Molecular recognition of a LytTR-type domain by a minibinder

The target was an HTH LytTR-type domain-containing protein from Butyricicoccus pullicaecorum. Its binding site combined β-strands, an adjoining loop and a helix near the C-terminus. Nothing was tested in the laboratory: all structures and effects on binding were model predictions.

Target sequence: MKVLQKRIPAEAEEYAVLHLHAQDVATDRLVRYLEQEYFRAVRLLCRKGDQTVPVDCENVCCIETEGEVLRVCTMDDVLTLPERLYQVQRLLPQSFVQAARGVLVNLDRIECFEPLPNGLIRARLANQEYVYISRKYARELRERLKEGTL

Starting minibinder: GELERLARFLGNAFLAVFDRLFGDDDDDDSEESRAALAFLDSLSDEELEEYVEQLRRHPSVFARVFGGMNFVSPSFLYAMLRAYKQ

Backbone model:
Amino acid sequence: MKVLQKRIPAEAEEYAVLHLHAQDVATDRLVRYLEQEYFRAVRLLCRKGDQTVPVDCENVCCIETEGEVLRVCTMDDVLTLPERLYQVQRLLPQSFVQAARGVLVNLDRIECFEPLPNGLIRARLANQEYVYISRKYARELRERLKEGTL
Amino acid sequence: GELERLARFLGNAFLAVFDRLFGDDDDDDSEESRAALAFLDSLSDEELEEYVEQLRRHPSVFARVFGGMNFVSPSFLYAMLRAYKQ
């Protein structure tokens, strides 16, 4: 595919126009990648056993603290990352939010939500795993929405 | 334009649904919230999917409406609105 780049003034809105023969799963993924600006996020250098596995953030469904390391659940695998959760969150796209103490979820990988009694919300992820969004962090997301303007 | 107006309707619906699912019973019962949920109730599953797809195809329109809520994407919008209709 030919790619054209043009430098624009800082006050101008950045955008992309994709001239495609068809829309399919692959082109939808590309559109998503651009919308979420995954290209600005660094790759996570995760581990599986003794192997280093570079992971694109778009493929991460959730990240949770597990003892001294992070458990990184991707579309394909469960990996580890020897970093602090808050340090990793600073490298991630805005789609990654805290769901619970020690848990980040990629909102873009949620397939559905199920409200539960006592104010918890269960989210099913694209890798068929579940995360629970605690009342505290649900309220924090709500407050962030209230600060935004439509 | 018409697409931006649609985006604002879906944004209001998103906020109303979010408050119902994530709220602590202090939900806003405003006329705007009720109208937004009524709009969402009027859509078929196919119409909702098509409207969200139109927003995916026009990211500058989406950004103008949802830019203040930077963690909201067309996919998250769709997942939230679908949760209400189920």

The binder lay with helix 1 against the target's F113, P115, I121 and A138–L145, a loop against L107, D108 and L145, and helix 5 against L107 and F113. Below, residues numbered above 86 are the target's, and the rest are the binder's unless stated otherwise. Each variant was made from and compared with the template, the best design up to that point.

The first variant combined F22→Q, D26→Y, N70→E and S73→R. F22 had nestled among F113, I121, I133 and A138, N70 had touched Q94, and S73 had hydrogen-bonded to D108. It ranked far worse and gave no reliable pose. A polar amide probably suited the hydrophobic pocket poorly, although the other mutations may have contributed.

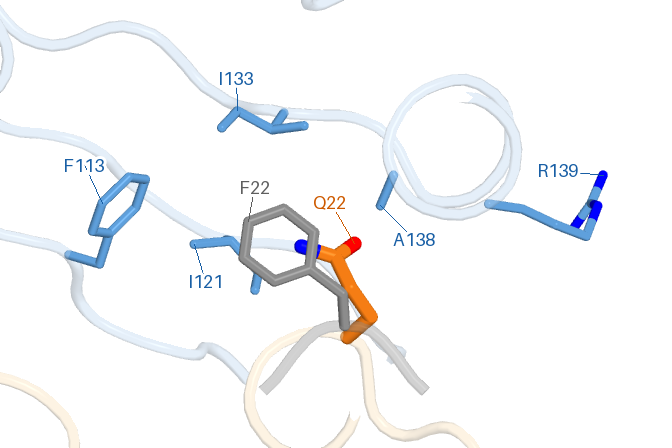
F22→Q on the template's pose near F113, I121 and A138, with the old side chain gray, the new one orange and target residues blue. Here and below, any dashes link polar atoms that lie close in one sampled model; the text goes by what most predictions agree on, which may be fewer bonds.

The next carried L15→V, R56→V, F71→Y and A83→E. L15 had touched L145 and L150, while F71 had rested against Q94, L107, L141, R144 and L145. The set was predicted to be deleterious, and the binder could not be placed with confidence. Tyrosine may have brought a hydroxyl into largely nonpolar surroundings.

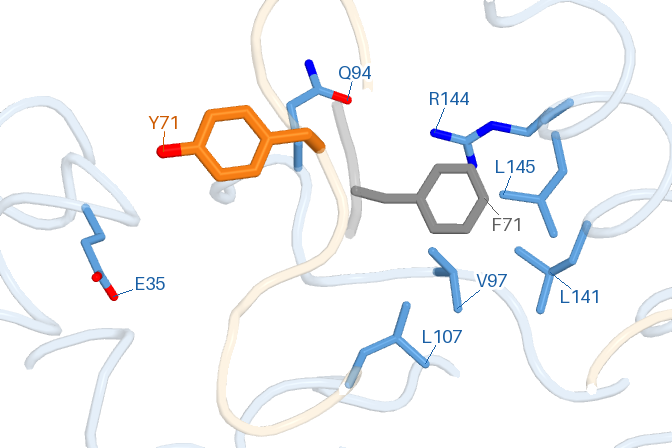
F71→Y on the template's pose near L107, L141 and L145.

L21→I, D24→G and S75→D altered a contact with P115, a salt bridge to R139 and a residue without a steady partner, respectively. This variant ranked worse. Its pose was uncertain, leaving no contacts to explain the result.

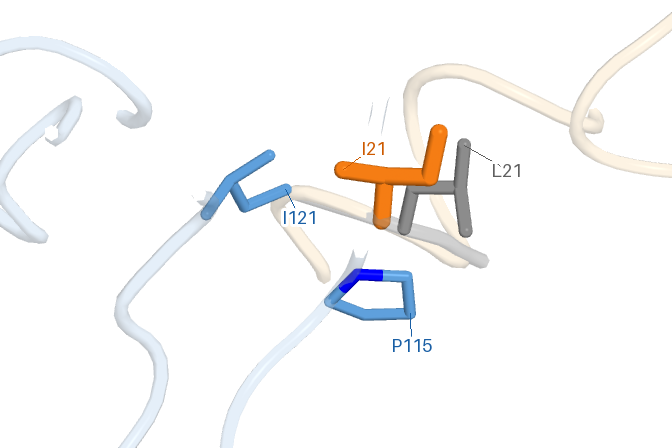
L21→I on the template's pose beside P115 and I121.

S75→D was then joined by M80→I and A83→S, all in helix 5. M80 had leaned on F113, which A83 had only grazed. The variant was predicted to bind much more tightly and became the template. I80 retained the F113 contact, S83 met that residue and hydrogen-bonded to its backbone, and L21 also reached it, while the D24 salt bridge disappeared. Closer packing and the new bond plausibly helped. D75 lay against D108, a like-charge pairing that offered no obvious explanation.

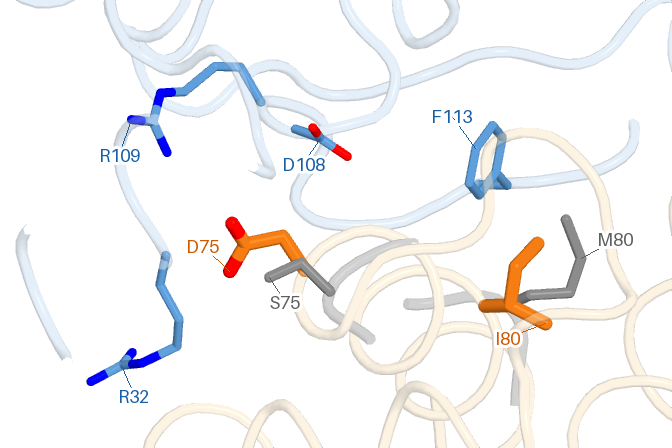
S75→D and M80→I with D108, R109 and F113.

F18→M, F22→W and M69→A followed. F18 had covered L141, R142 and L145, F22 had occupied its pocket, and M69 had touched L145. Together they were predicted to destabilize the complex greatly. W22 remained in the pocket, but neither it nor M18 packed against L141, suggesting that the phenylalanines fitted the target helix better.

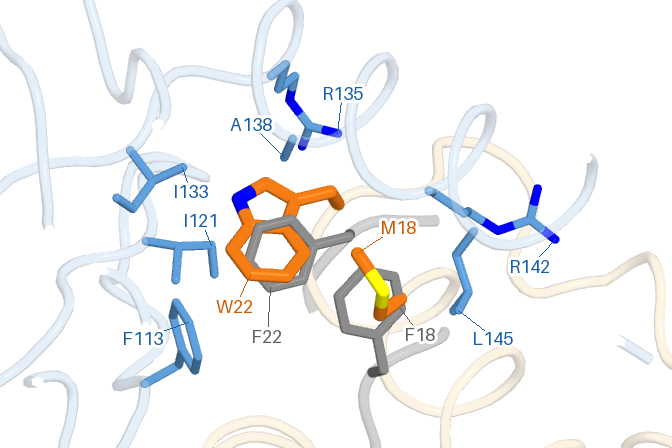
F22→W and F18→M among F113, I121, R142 and L145.

Another variant carried F14→H, L15→V, F22→E and A79→R. F14 had contacted L145, L15 had brushed it, F22 had sat in the pocket, and A79 had faced I110 and F113. It ranked much worse, with no dependable pose. Placing charges against two nonpolar surfaces was a likely cost.

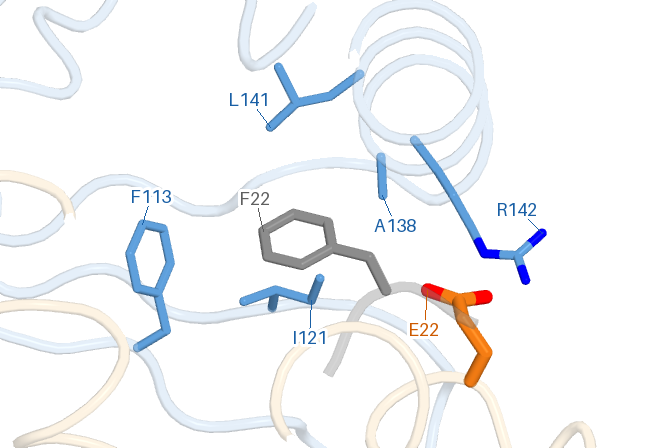
F22→E on the template's pose near F113, I121 and L141.

In helix 5, D75→F, F76→M and A79→I replaced the neighbor of D108, a ring spanning L107 and F113, and the methyl facing I110 and F113. Much weaker binding was predicted. M76 hardly reached its partners, I79 met E111 and F113, and the S73–D108 hydrogen bond vanished. The helix had probably lost its close fit.

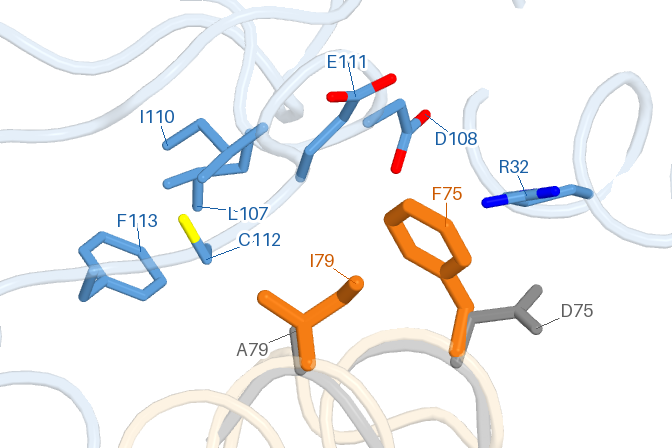
A79→I and D75→F near D108, E111 and F113, with the old binder overlaid on the new pose.

D19→F, F22→M, V72→A and A79→G changed light contacts at positions 19 and 72, with R142 and L145, and firmer ones at 22 and 79, both involving F113. The combination was predicted to be strongly deleterious and yielded no trustworthy pose. Methionine may have filled the pocket less well than a ring, and glycine tends to weaken helices.

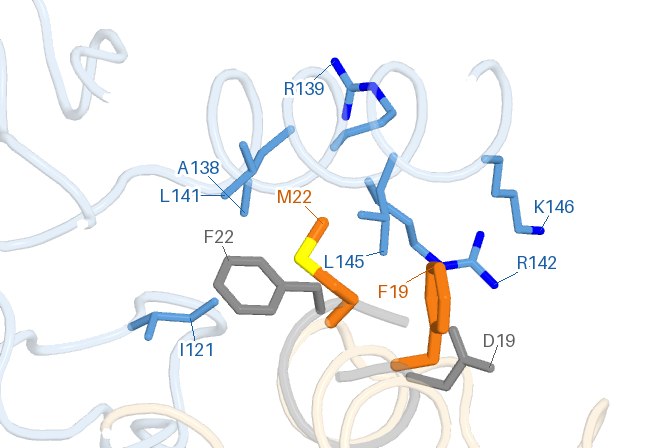
F22→M and D19→F on the template's pose near I121, L141 and R142.

Next came F18→L, M69→F, N70→Q and R82→E. F18 and M69 had shared L145, N70 had hydrogen-bonded to the R144 backbone, and R82 had sat near the like-charged R124. The variant ranked far worse, and its placement was unresolved. Any relief of repulsion was apparently outweighed, perhaps by the loss of the F18 ring.

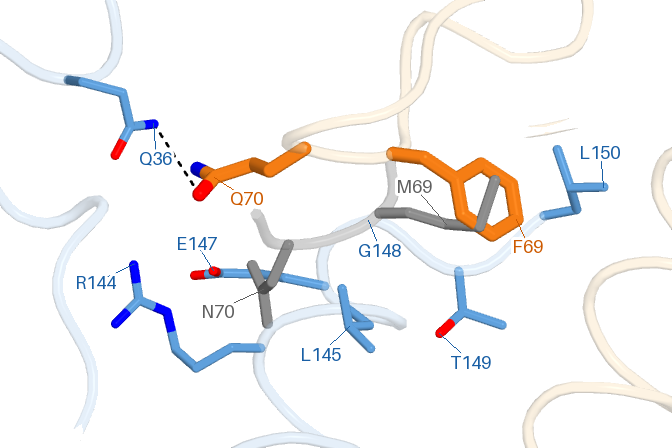
M69→F and N70→Q near R144, L145 and T149.

S73→H, I80→E, S83→F and Q86→V affected the hydrogen bonds to D108 and F113 and packing against F113 and C112. Marked destabilization was predicted, without a convincing pose. Phenylalanine could not reproduce the serine hydroxyl's bond, and glutamate was probably a poor neighbor for the F113 ring.

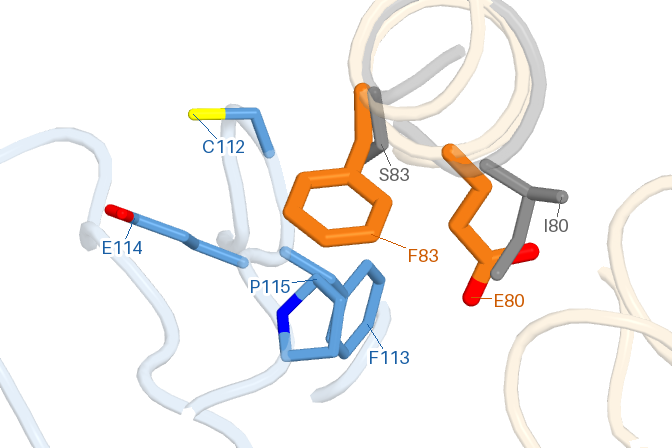
S83→F and I80→E on the template's pose near C112 and F113.

R8→K, M69→I, N70→Q and A79→I were tested together. R8 had lacked a steady partner, whereas the others had engaged L145, the R144 backbone, and I110 and F113, respectively. The result ranked far below the template. I69 added G148, Q70 traded the backbone bond for contact with Q94, and I79 kept both partners, while F22 lost L141. These modest changes did not clearly account for so large a drop.

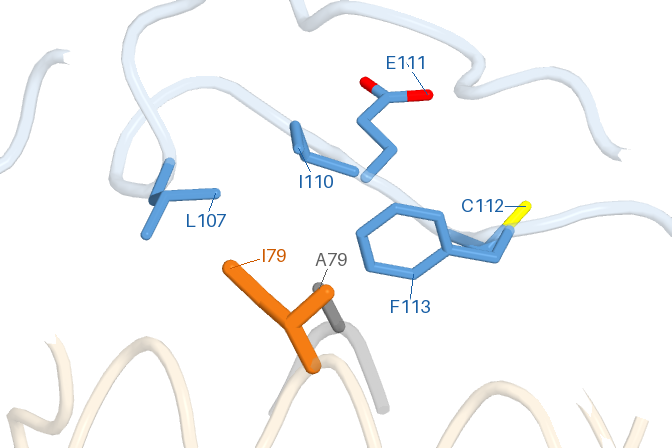
A79→I beside I110 and F113.

F9→I, L21→I, D24→G and A63→N formed the next set. Only L21 had made steady target contacts, with F113 and P115. The set was predicted to be beneficial and was adopted as the template. I21 additionally reached I121, and G24 skimmed R142, though a few contacts lapsed elsewhere. The branched isoleucine may have fitted this patch better. Yet L21→I and D24→G, like S75→D, had appeared in the worse-ranked third variant, so their value apparently depended on context.

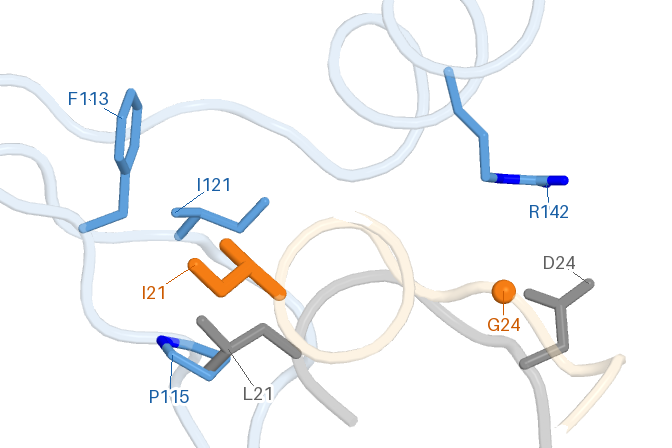
L21→I and D24→G with F113, P115, I121 and R142.

G11→L and N12→A changed residues without steady partners, and N70→G removed the side chain bonded to the R144 backbone. The predicted effect was neutral, and the template was kept. G70 scarcely touched Q94, while helix 1 gained contacts with I133, L141 and L145. The hydrogen bond was either dispensable or compensated.

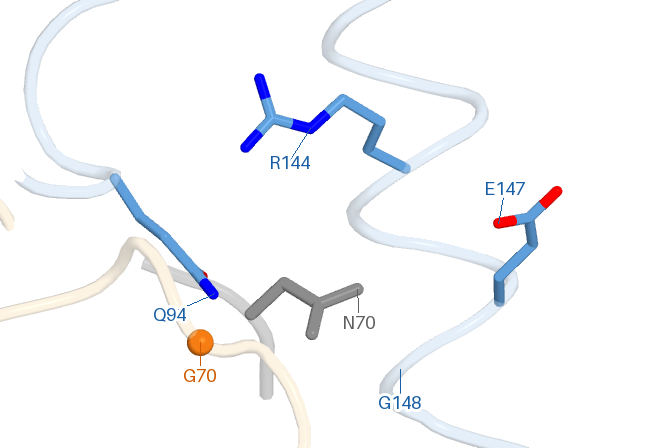
N70→G near Q94 and R144.

I21→L, N63→A and I80→M restored three starting residues. I21 had spanned F113, P115 and I121, I80 had met F113, and N63 had made no steady contact. Weaker binding was predicted. L21 retained only P115, while M80 still touched F113. This supported a role for isoleucine at position 21 without isolating it.

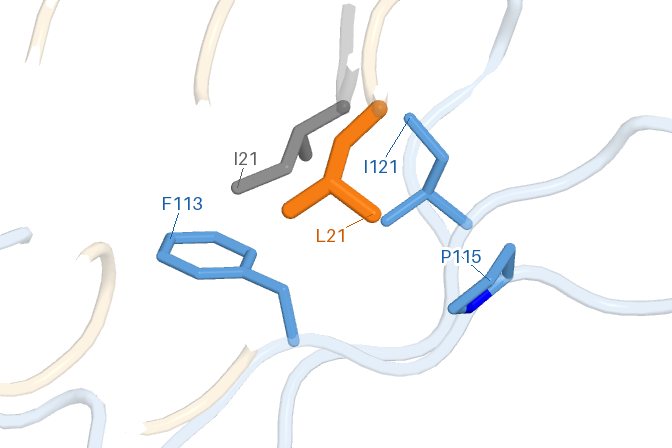
I21→L beside F113, P115 and I121.

F22→W returned with R57→Q, V72→W and S73→K. F22 had filled its pocket, V72 had grazed L145, and S73 had bonded to D108. The variant ranked much worse and lacked a credible pose. The tryptophans may have been too bulky, and lysine too long to replace serine despite its complementary charge.

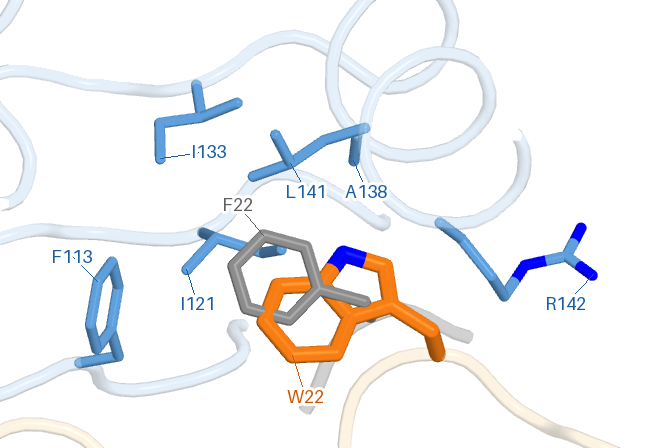
F22→W on the template's pose near F113, I121 and A138.

In R56→V, N70→V, F76→L and A79→L, the last three positions had supplied the R144 backbone bond, packing on L107 and F113, and light contact with I110–F113. These mutations were predicted to be highly deleterious, and no pose was well supported. Losing the ring at 76 and crowding the strand at 79 were plausible causes.

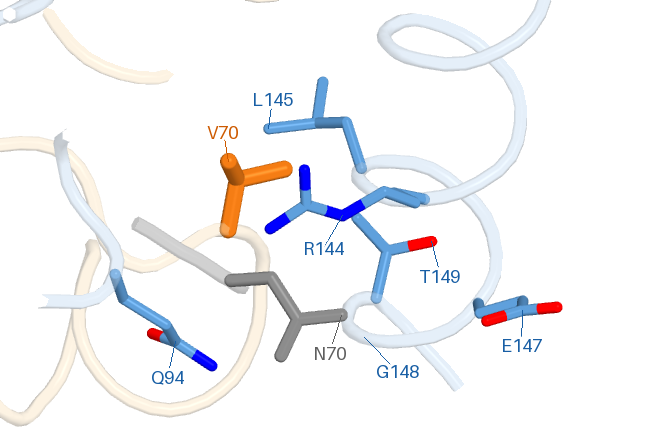
N70→V on the template's pose near Q94 and R144.

S33→A, Y51→E and Q54→R involved residues in helices 2 and 3 with no steady target contact. The ranking was essentially unchanged, and the template stood. The replacements also stayed clear of the target, which probably explained their tolerance.

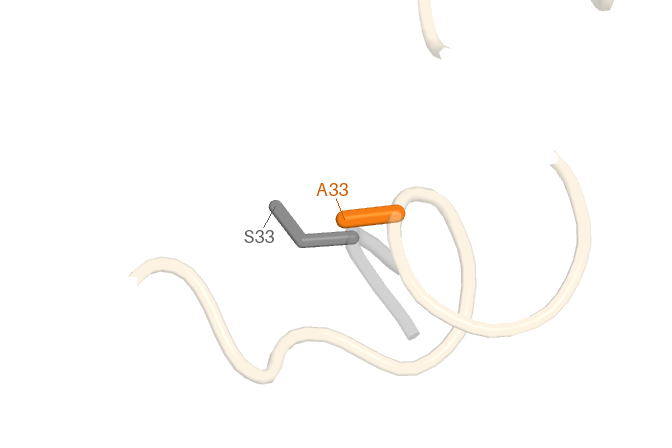
S33→A, with no target residue close enough to be drawn.

F18→S, N63→Y and A79→H replaced the ring against R142 and L145, a noncontacting residue, and the methyl beside I110–F113. The variant was predicted to bind far more weakly. The pose shifted, S18 only brushed L145, H79 met I110 and E111, and Y63 hydrogen-bonded to the target's R32. The new contacts apparently could not offset the lost aromatic packing.

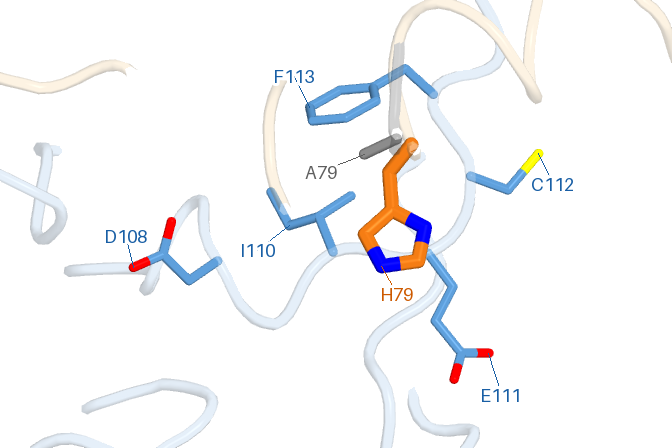
A79→H near I110, E111 and F113.

E4→D, I21→F, N63→A and D75→R changed two noncontacting residues, the isoleucine spanning F113, P115 and I121, and the aspartate beside D108. Substantial destabilization was predicted. F21 missed I121 and N70 lost its backbone bond, while R75 touched D108 without a salt bridge. The ring may have fitted poorly, and an opposite charge facing D108 did not rescue the variant.

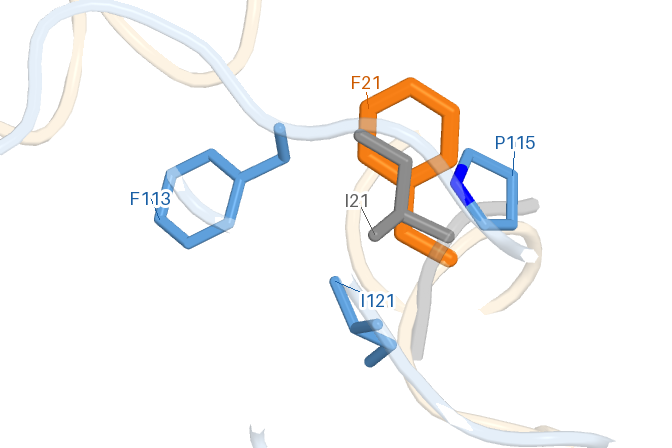
I21→F beside F113, P115 and I121.

The best design overall was the last template, carrying F9→I, L21→I, D24→G, A63→N, S75→D, M80→I and A83→S. It ranked far better than the starting binder, and its interface was predicted with confidence.

Final minibinder: GELERLARILGNAFLAVFDRIFGGDDDDDSEESRAALAFLDSLSDEELEEYVEQLRRHPSVFNRVFGGMNFVSPDFLYAILRSYKQ

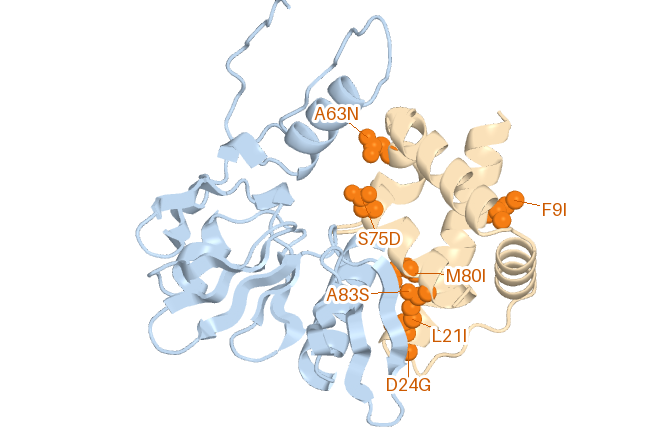
The final complex, with the target pale blue, the binder pale orange and side chains differing from the start as orange spheres.

Because mutations came in groups, preferences at single positions remained inferences. The predictions favored a core of phenylalanines: F22 among the target's F113, I121, A138 and L141, F18 against R142 and L145, F71 between L107 and the target helix, and F76 across L107 and F113. They favored isoleucines at binder positions 21 and 80 around the target's F113, small hydrogen-bonding serines at 73 and 83 for D108 and the F113 backbone, and alanine at 79. Aspartate at 75 accompanied the best designs for unclear reasons. The predictions disfavored replacing the core rings, even with other hydrophobic residues, putting charges against the nonpolar patches, enlarging position 73, and either enlarging or removing the methyl at 79.